Nanobody variants against replication factor A protein 3

The target was replication factor A protein 3 from Euthyneura, or possibly one domain of it. The site was a largely polar surface of strands and loops with a short helical stretch.

Target sequence: MSLNDHTHPRINGSLLQNHLGKNICLLGLVKNVDRSGKSFTMTTSDKSDVQIQLQEPLSHSLSGLAEIQGKVISRNTVSCDNVVSLADATQNFDFVLYQKAIELTQRCPNYYIQGGNAED

Starting nanobody (VHH): QVQLVESGGGMVQPGGSLRLSCAASGFTFSSSYMSWVRRAPGKGPEWVSSIDTKRGTTLYADSVKGRFTISRDNAKNTLYLQMNSLKPEDTALYYCAKEGDDGSGNPFDWGQGTQVTVSS

Structure prediction before any mutation:
């Protein structure tokens, strides 16, 4: 159960501009990992590319499906606090269904349990 | 090649003011969405403020709203951040950032930043 001020609402890349400075959760496919391991690109279910900036270089390889929690620092960049590889789930993940679920939460923005932003 | 050079930082007492500047070159500044991002000691980057190209629409993090003012001078290719009523928690390295269009996107380009230190 997430508390309002401690939750990371699940969004996609096109919604970053509505969440500037706020904590969020993104799920998507790892596209590129920078040579330093300090950033990578994620493609979310709406086909948006998002830059993910890491606090520490990755200690392991990252590919396929991943989930991040972080803070939005621009319309296309998130400062990542946590990353979880979901690579084993990549082939079975239904991106179309996930995108529809995200779109539904946008049409019904009131009274759902996720991080903080009831006043949209 | 994109170049962003921040200046105007320094030491100031709480309640003081500073004005940061960012000299931009290597891109069409007047058509670019620009941001200020800061990094406090031991912390990750935090979005501060953004300014749109056409309407001059400005956005501010809640922690700086009412105290900071972002502006741009397209004739001089310069971005500004007027910081008033400074607090110790505003101590950080401040970066000027250019964003790419709608996910077509250049990576977030970072300069070296300009240090702001607020202490009594």
């Amino acid at each position: 159960m997430s508390l309002n001020d401690h939750t990371h609402p699940r969004i996609n890349g096109s919604l970053l501009q509505n969440h500037l400075g706020k904590n969020i959760c993104l799920l998507g496919l790892v596209k590129n990992v920078d040579r330093s391991g300090k950033s990578f690109t994620m493609t979310t279910s709406d086909k948006s590319d998002v830059q993910i900036q890491l606090q520490e270089p990755l200690s392991h390889s990252l590919s396929g499906l991943a989930e991040i929690q972080g803070k939005v620092i621009s319309r296309n960049t998130v400062s990542c606090d946590n990353v979880v590889s979901l690579a084993d789930a990549t082939q079975n993940f239904d991106f179309v269904l996930y995108q529809k679920a995200i779109e539904l939460t946008q049409r019904c923005p009131n009274y759902y349990i996720q991080g903080g932003n009831a006043e949209d | 090649q994109v170049q962003l050079v921040e200046s105007g930082g320094g030491m100031v007492q709480p309640g003081g003011s500073l004005r940061l500047s960012c000299a931009a070159s290597g891109f069409t500044f007047s058509s670019s969405y620009m941001s200020w991002v800061r990094r406090a000691p031991g912390k990750g980057p935090e979005w501060v403020s953004s300014i749109d190209t056409k309407r001059g629409t400005t956005l501010y993090a809640d922690s700086v709203k009412g105290r900071f003012t972002i502006s741009r001078d397209n004739a001089k290719n310069t971005l500004y951040l007027q910081m008033n009523s400074l607090k110790p928690e505003d101590t950080a390295l401040y970066y000027c950032a250019k964003e790419g269009d709608d996910g077509s996107g250049n990576p977030f380009d970072w300069g070296q930043g300009t240090q702001v230190t607020v202490s009594s």

At the start, binder framework residues Pro45 and Trp47 lay against a patch around target Ile73, while CDR1 and CDR3 reached target Ile73, Ser74 and Arg75. Numbering is sequential along each chain and follows no antibody scheme. All structures and binding effects were computed, not measured. Each trial made one replacement in the parent sequence, meaning the best binder up to that point.

1. Glu99Met replaced a CDR3 glutamate that rested on target Ser74 and formed a salt bridge with target Arg75. Carrying it, the binder was predicted to bind far worse than the parent sequence. No reliable pose emerged. Methionine has similar reach but no charge, so the lost salt bridge was the likely cause.

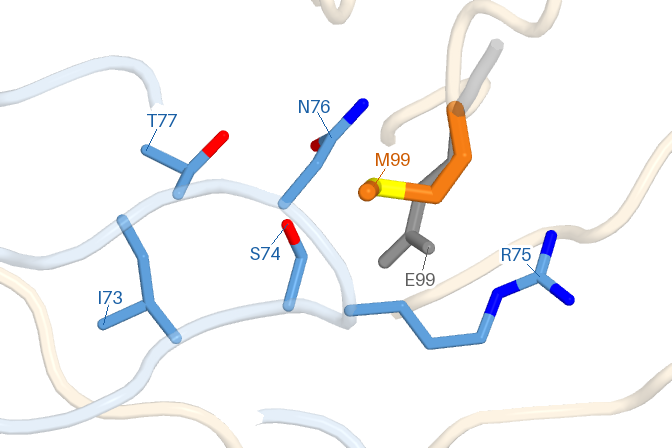
Glu99Met laid onto the parent's pose, with the old side chain gray, the new one orange and target Ile73 through Thr77 blue. In every panel, a dashed line is a polar contact in that particular model; the discussion ignores those that don't recur across predictions.

2. Tyr33Val changed the CDR1 tyrosine that lay against target Arg75. Against the parent sequence, this variant lost on predicted affinity. Valine only grazed Arg75, although binder Trp110 gained contact with target Ile73. A short, branched side chain probably could not cover the arginine as an aromatic ring did.

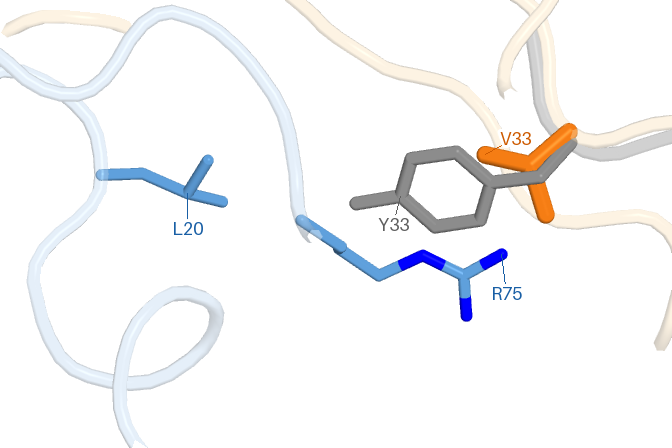
Tyr33Val with target Leu20 and Arg75.

3. Gly100Pro altered a CDR3 glycine in marginal contact with target Asn76. In the prediction it seemed to help binding, and it entered the parent sequence. Proline itself only brushed target Arg75 and Asn76, but the backbone of binder Asn106 gained a hydrogen bond to Asn76, and binder Pro107 settled against target Gln51. Proline restricts the backbone and may have held the loop in a shape suited to the site.

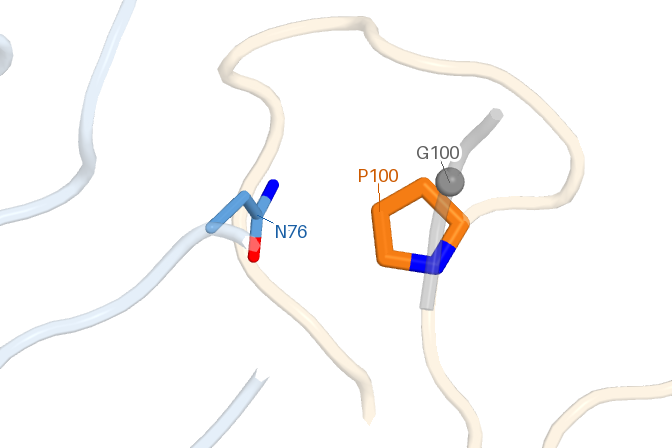
Gly100Pro with target Asn76.

4. Pro107His exchanged the CDR3 proline now resting on target Gln51. With histidine there, the binder was expected to bind far worse than the parent sequence. Little contact with Gln51 remained, and binder Asn106 lost its backbone hydrogen bond to target Asn76. The proline ring may have supplied both a close fit and a constraint on the neighboring backbone.

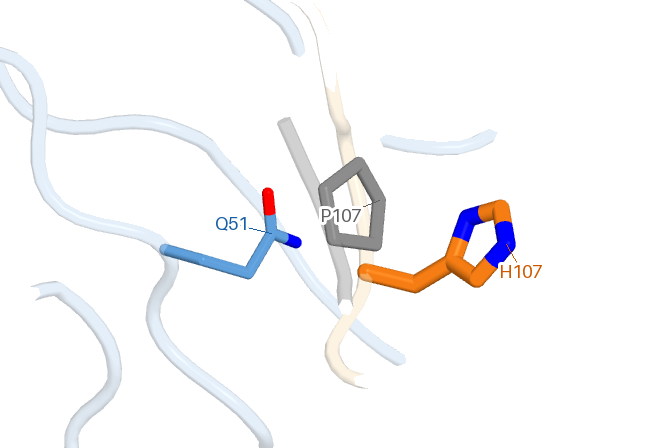
Pro107His with target Gln51.

5. Gly105Arg replaced a CDR3 glycine that skimmed target Thr41, Asp49, Gln51 and Asn76. The variant trailed the parent sequence in computed affinity. Arginine kept only faint contact with Gln51, binder Asn106 lost its bond to Asn76, and binder Phe108 came off target Thr77. A large side chain probably displaced the loop where it ran close to the target.

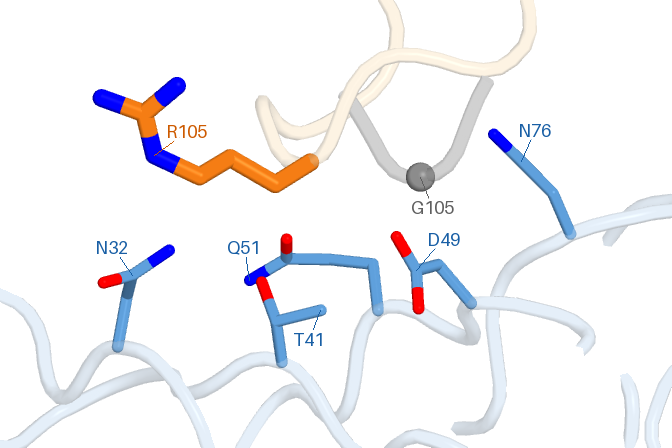
Gly105Arg with target Asn32, Thr41, Asp49, Gln51 and Asn76.

6. Tyr33Asp put an acid in place of the CDR1 ring lying on target Arg75. As modelled, it seemed to hurt binding greatly. The binder could not be placed with confidence. An opposite charge on so short a side chain was apparently no substitute for the ring's broad contact with the arginine.

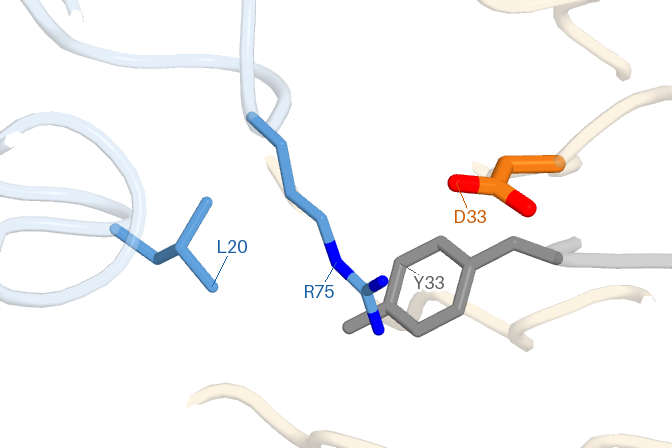
Tyr33Asp with target Leu20 and Arg75.

7. Asn106Leu changed the CDR3 residue whose backbone hydrogen-bonded to target Asn76. Carrying leucine, the binder was predicted to bind worse than the parent sequence. The bond disappeared, leaving light contact with target Gln51. Since the bond came from the backbone, the branched, nonpolar side chain presumably acted indirectly, by shifting the loop.

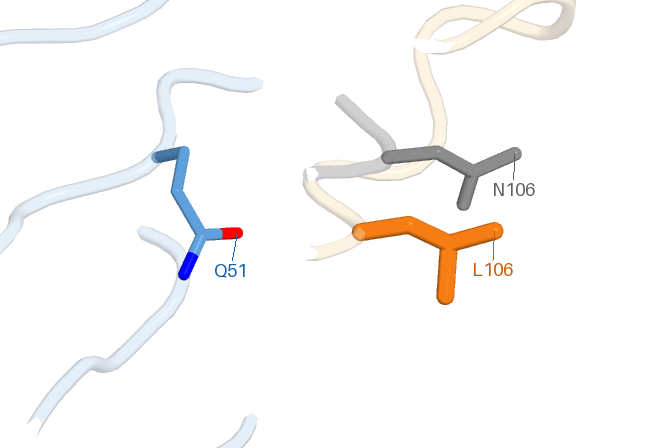
Asn106Leu with target Gln51.

8. Tyr33Gln swapped the tyrosine on target Arg75 for a neutral amide. Against the parent sequence, the variant lost heavily on predicted affinity. It yielded no dependable pose. With nonpolar, acidic and amide side chains all falling short, the flat aromatic face seemed to be what mattered, perhaps through a cation–π interaction.

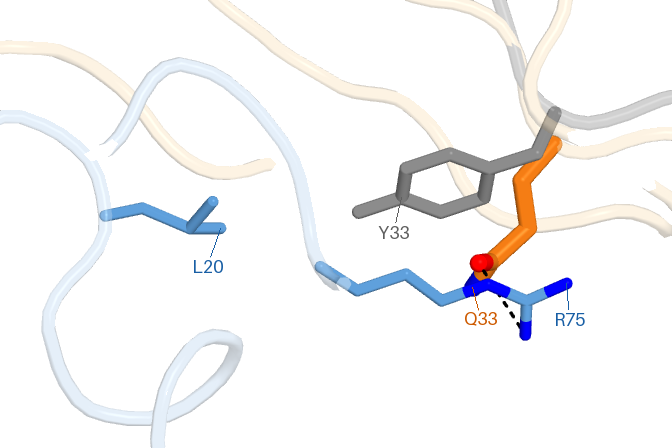
Tyr33Gln with target Leu20 and Arg75.

9. Asp102Gln replaced a CDR3 aspartate that had no consistent contact with the target. It appeared to help binding in the model and was carried into the parent sequence. Glutamine hydrogen-bonded to the backbone of target Ser14 and lay against target Gln17 and Arg75. Binder Pro100 closed onto target Asn76, and the backbone of binder Gly103 bonded to Asn76 and to the backbone of target Asp49. The longer amide could donate a hydrogen bond that aspartate could not, and removing a negative charge may also have eased the approach to Asp49.

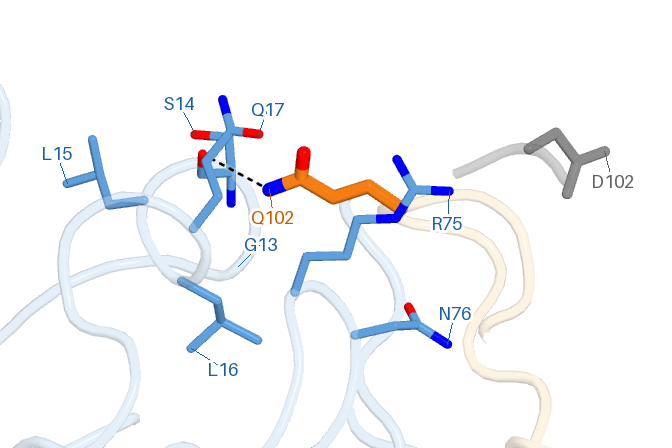
Asp102Gln, with the old binder laid onto the new pose, beside target Gly13 through Gln17, Arg75 and Asn76.

10. Glu99Leu changed the glutamate that by now hydrogen-bonded to the backbone of target Arg75, besides making its salt bridge and touching target Ser74. With leucine, the binder was expected to bind far worse than the parent sequence. No trustworthy pose was found. Leucine could make neither polar interaction, and the loop's added contacts apparently did not compensate.

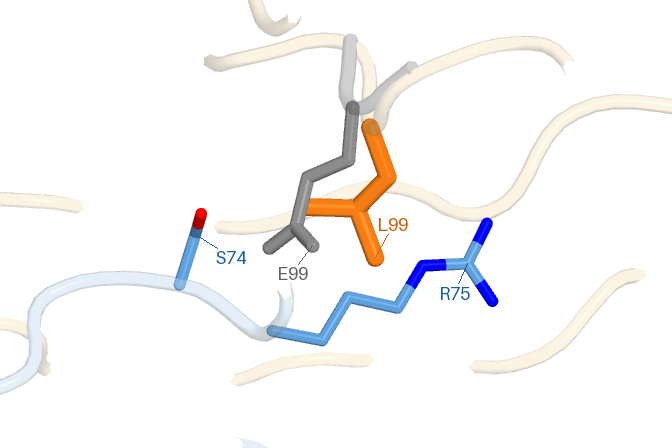
Glu99Leu laid onto the parent's pose, with target Ser74 and Arg75.

11. Gly103Asn added a side chain to a CDR3 glycine whose backbone bonded to target Asp49 and Asn76. The variant fell behind the parent sequence in modelled affinity. Asparagine merely grazed Asp49, and binder Ser104 and Gly105 also lost their hydrogen bonds to Asn76. This stretch probably relied on glycine's small size or backbone freedom to lie close to the target.

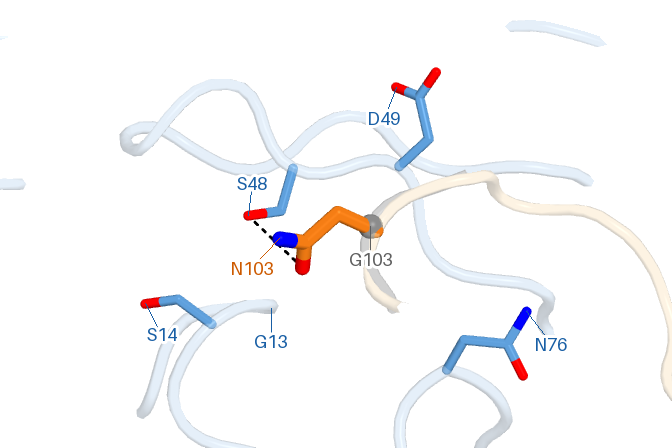
Gly103Asn with target Gly13, Ser14, Ser48, Asp49 and Asn76.

12. Phe108Trp enlarged the CDR3 ring that sat against target Ile73, Ser74 and Thr77. In the prediction it seemed to hurt binding severely. The pose was too uncertain for contacts to explain the result, but the indole may have been too bulky for the space.

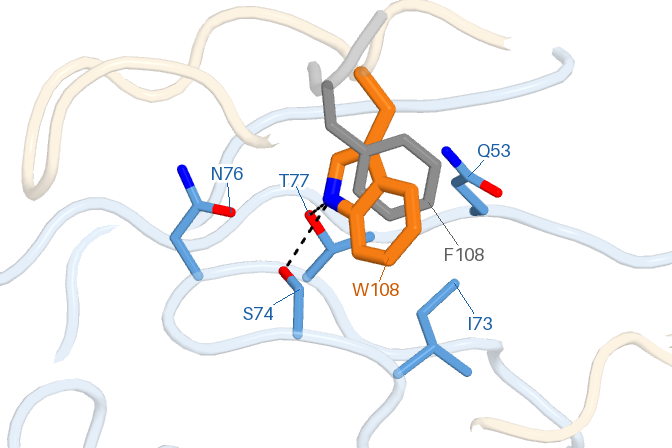
Phe108Trp with target Gln53, Ile73, Ser74, Asn76 and Thr77.

13. Asn106Gln lengthened the side chain of a residue bonded through its backbone to target Asn76. Carrying it, the binder was predicted to bind much like the parent sequence, which kept asparagine. The backbone bond persisted. Set beside the leucine result, this suggested that a polar amide of either length preserved the local loop shape.

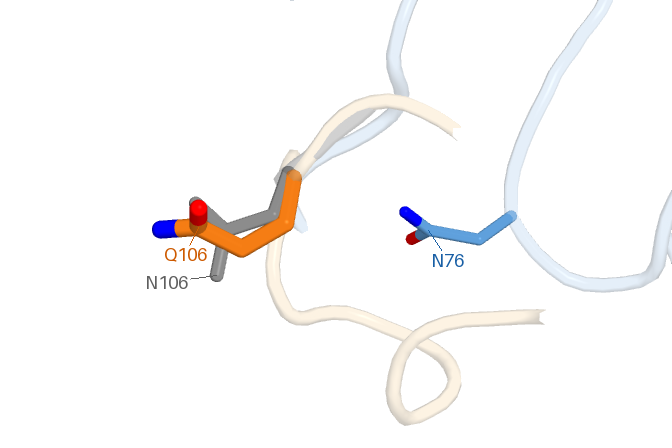
Asn106Gln with target Asn76.

14. Asp101Asn neutralized a CDR3 aspartate in only slight contact with target Arg75 and Asn76. Against the parent sequence, the variant roughly tied on computed affinity and was not carried forward. Asparagine made the same faint contacts, so the charge probably contributed little despite the nearby arginine.

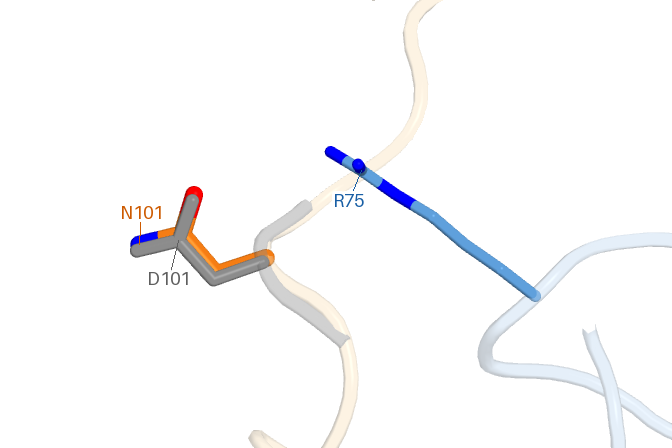
Asp101Asn with target Arg75.

15. Phe108Leu put a smaller aliphatic side chain in place of the ring against target Ile73, Ser74 and Thr77. As modelled, it seemed to help binding, and it joined the parent sequence. Leucine stayed against Ser74 and Thr77 but no longer packed against Ile73, so the contacts alone did not explain the gain. The order of leucine, then phenylalanine, then tryptophan suggested limited room.

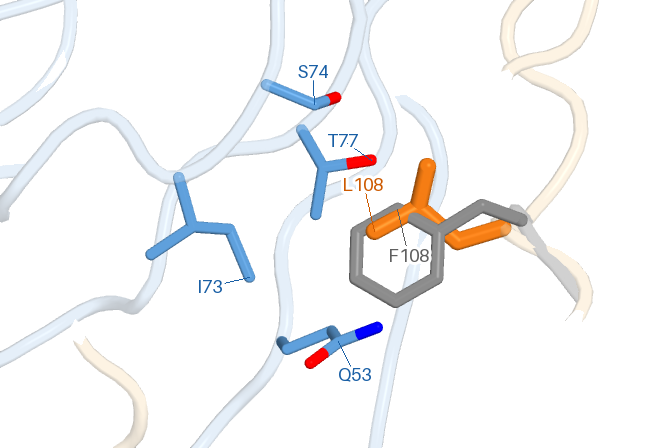
Phe108Leu with target Gln53, Ile73, Ser74 and Thr77.

16. Glu99Trp placed a large aromatic where glutamate touched target Ser74 and held both the side chain and backbone of target Arg75. With tryptophan, the binder was predicted to bind far worse than the parent sequence. No convincing pose resulted. As with methionine and leucine, the missing carboxylate was the likeliest reason.

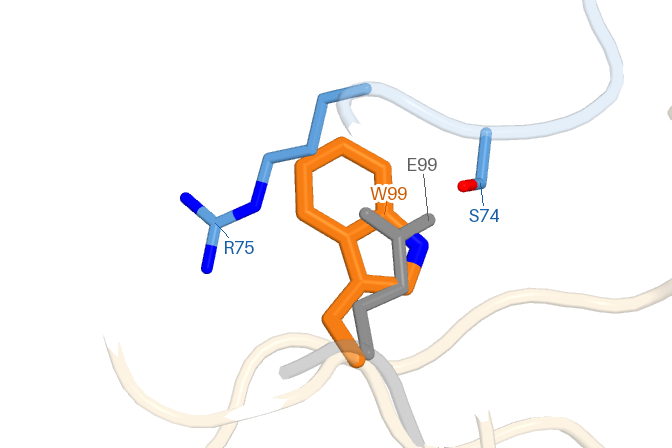
Glu99Trp laid onto the parent's pose, with target Ser74 and Arg75.

The best design of the series was Gly100Pro/Asp102Gln/Phe108Leu. It was predicted to bind far better than the starting nanobody, with a confidently modelled interface.

Final sequence: QVQLVESGGGMVQPGGSLRLSCAASGFTFSSSYMSWVRRAPGKGPEWVSSIDTKRGTTLYADSVKGRFTISRDNAKNTLYLQMNSLKPEDTALYYCAKEPDQGSGNPLDWGQGTQVTVSS

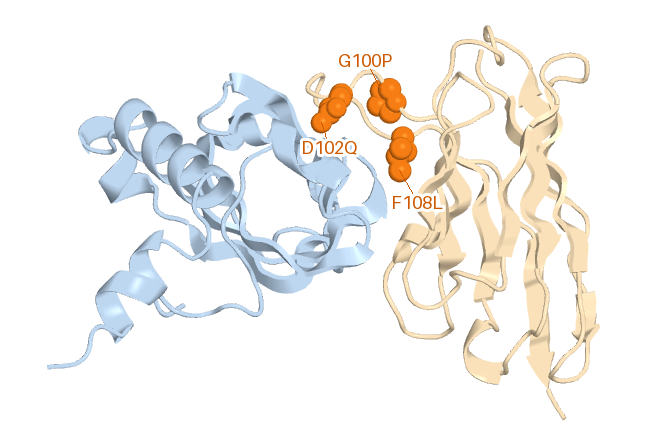
The final complex, with the target pale blue, the binder pale orange and the Gly100Pro/Asp102Gln/Phe108Leu side chains as orange spheres.

The predictions favored a binder that held target Arg75 with a glutamate at binder position 99 and an aromatic ring, here tyrosine, at 33. They also favored a CDR3 whose backbone lay close enough to hydrogen-bond to target Thr41, Asp49 and Asn76. That arrangement went with prolines at 100 and 107, glycines at 103 and 105, and a glutamine at 102 reaching the backbone of target Ser14. A medium-sized nonpolar side chain, leucine, suited position 108 against target Ser74 and Thr77. Binder framework residues Pro45, Trp47 and Trp110 covered the patch around target Ile73, although none was varied.

Position 106 accepted either amide, and 101 accepted aspartate or asparagine. The predictions argued against nonpolar residues at 99, non-aromatic residues at 33, added side chains at 103 or 105, leucine at 106, histidine at 107 and a larger ring at 108.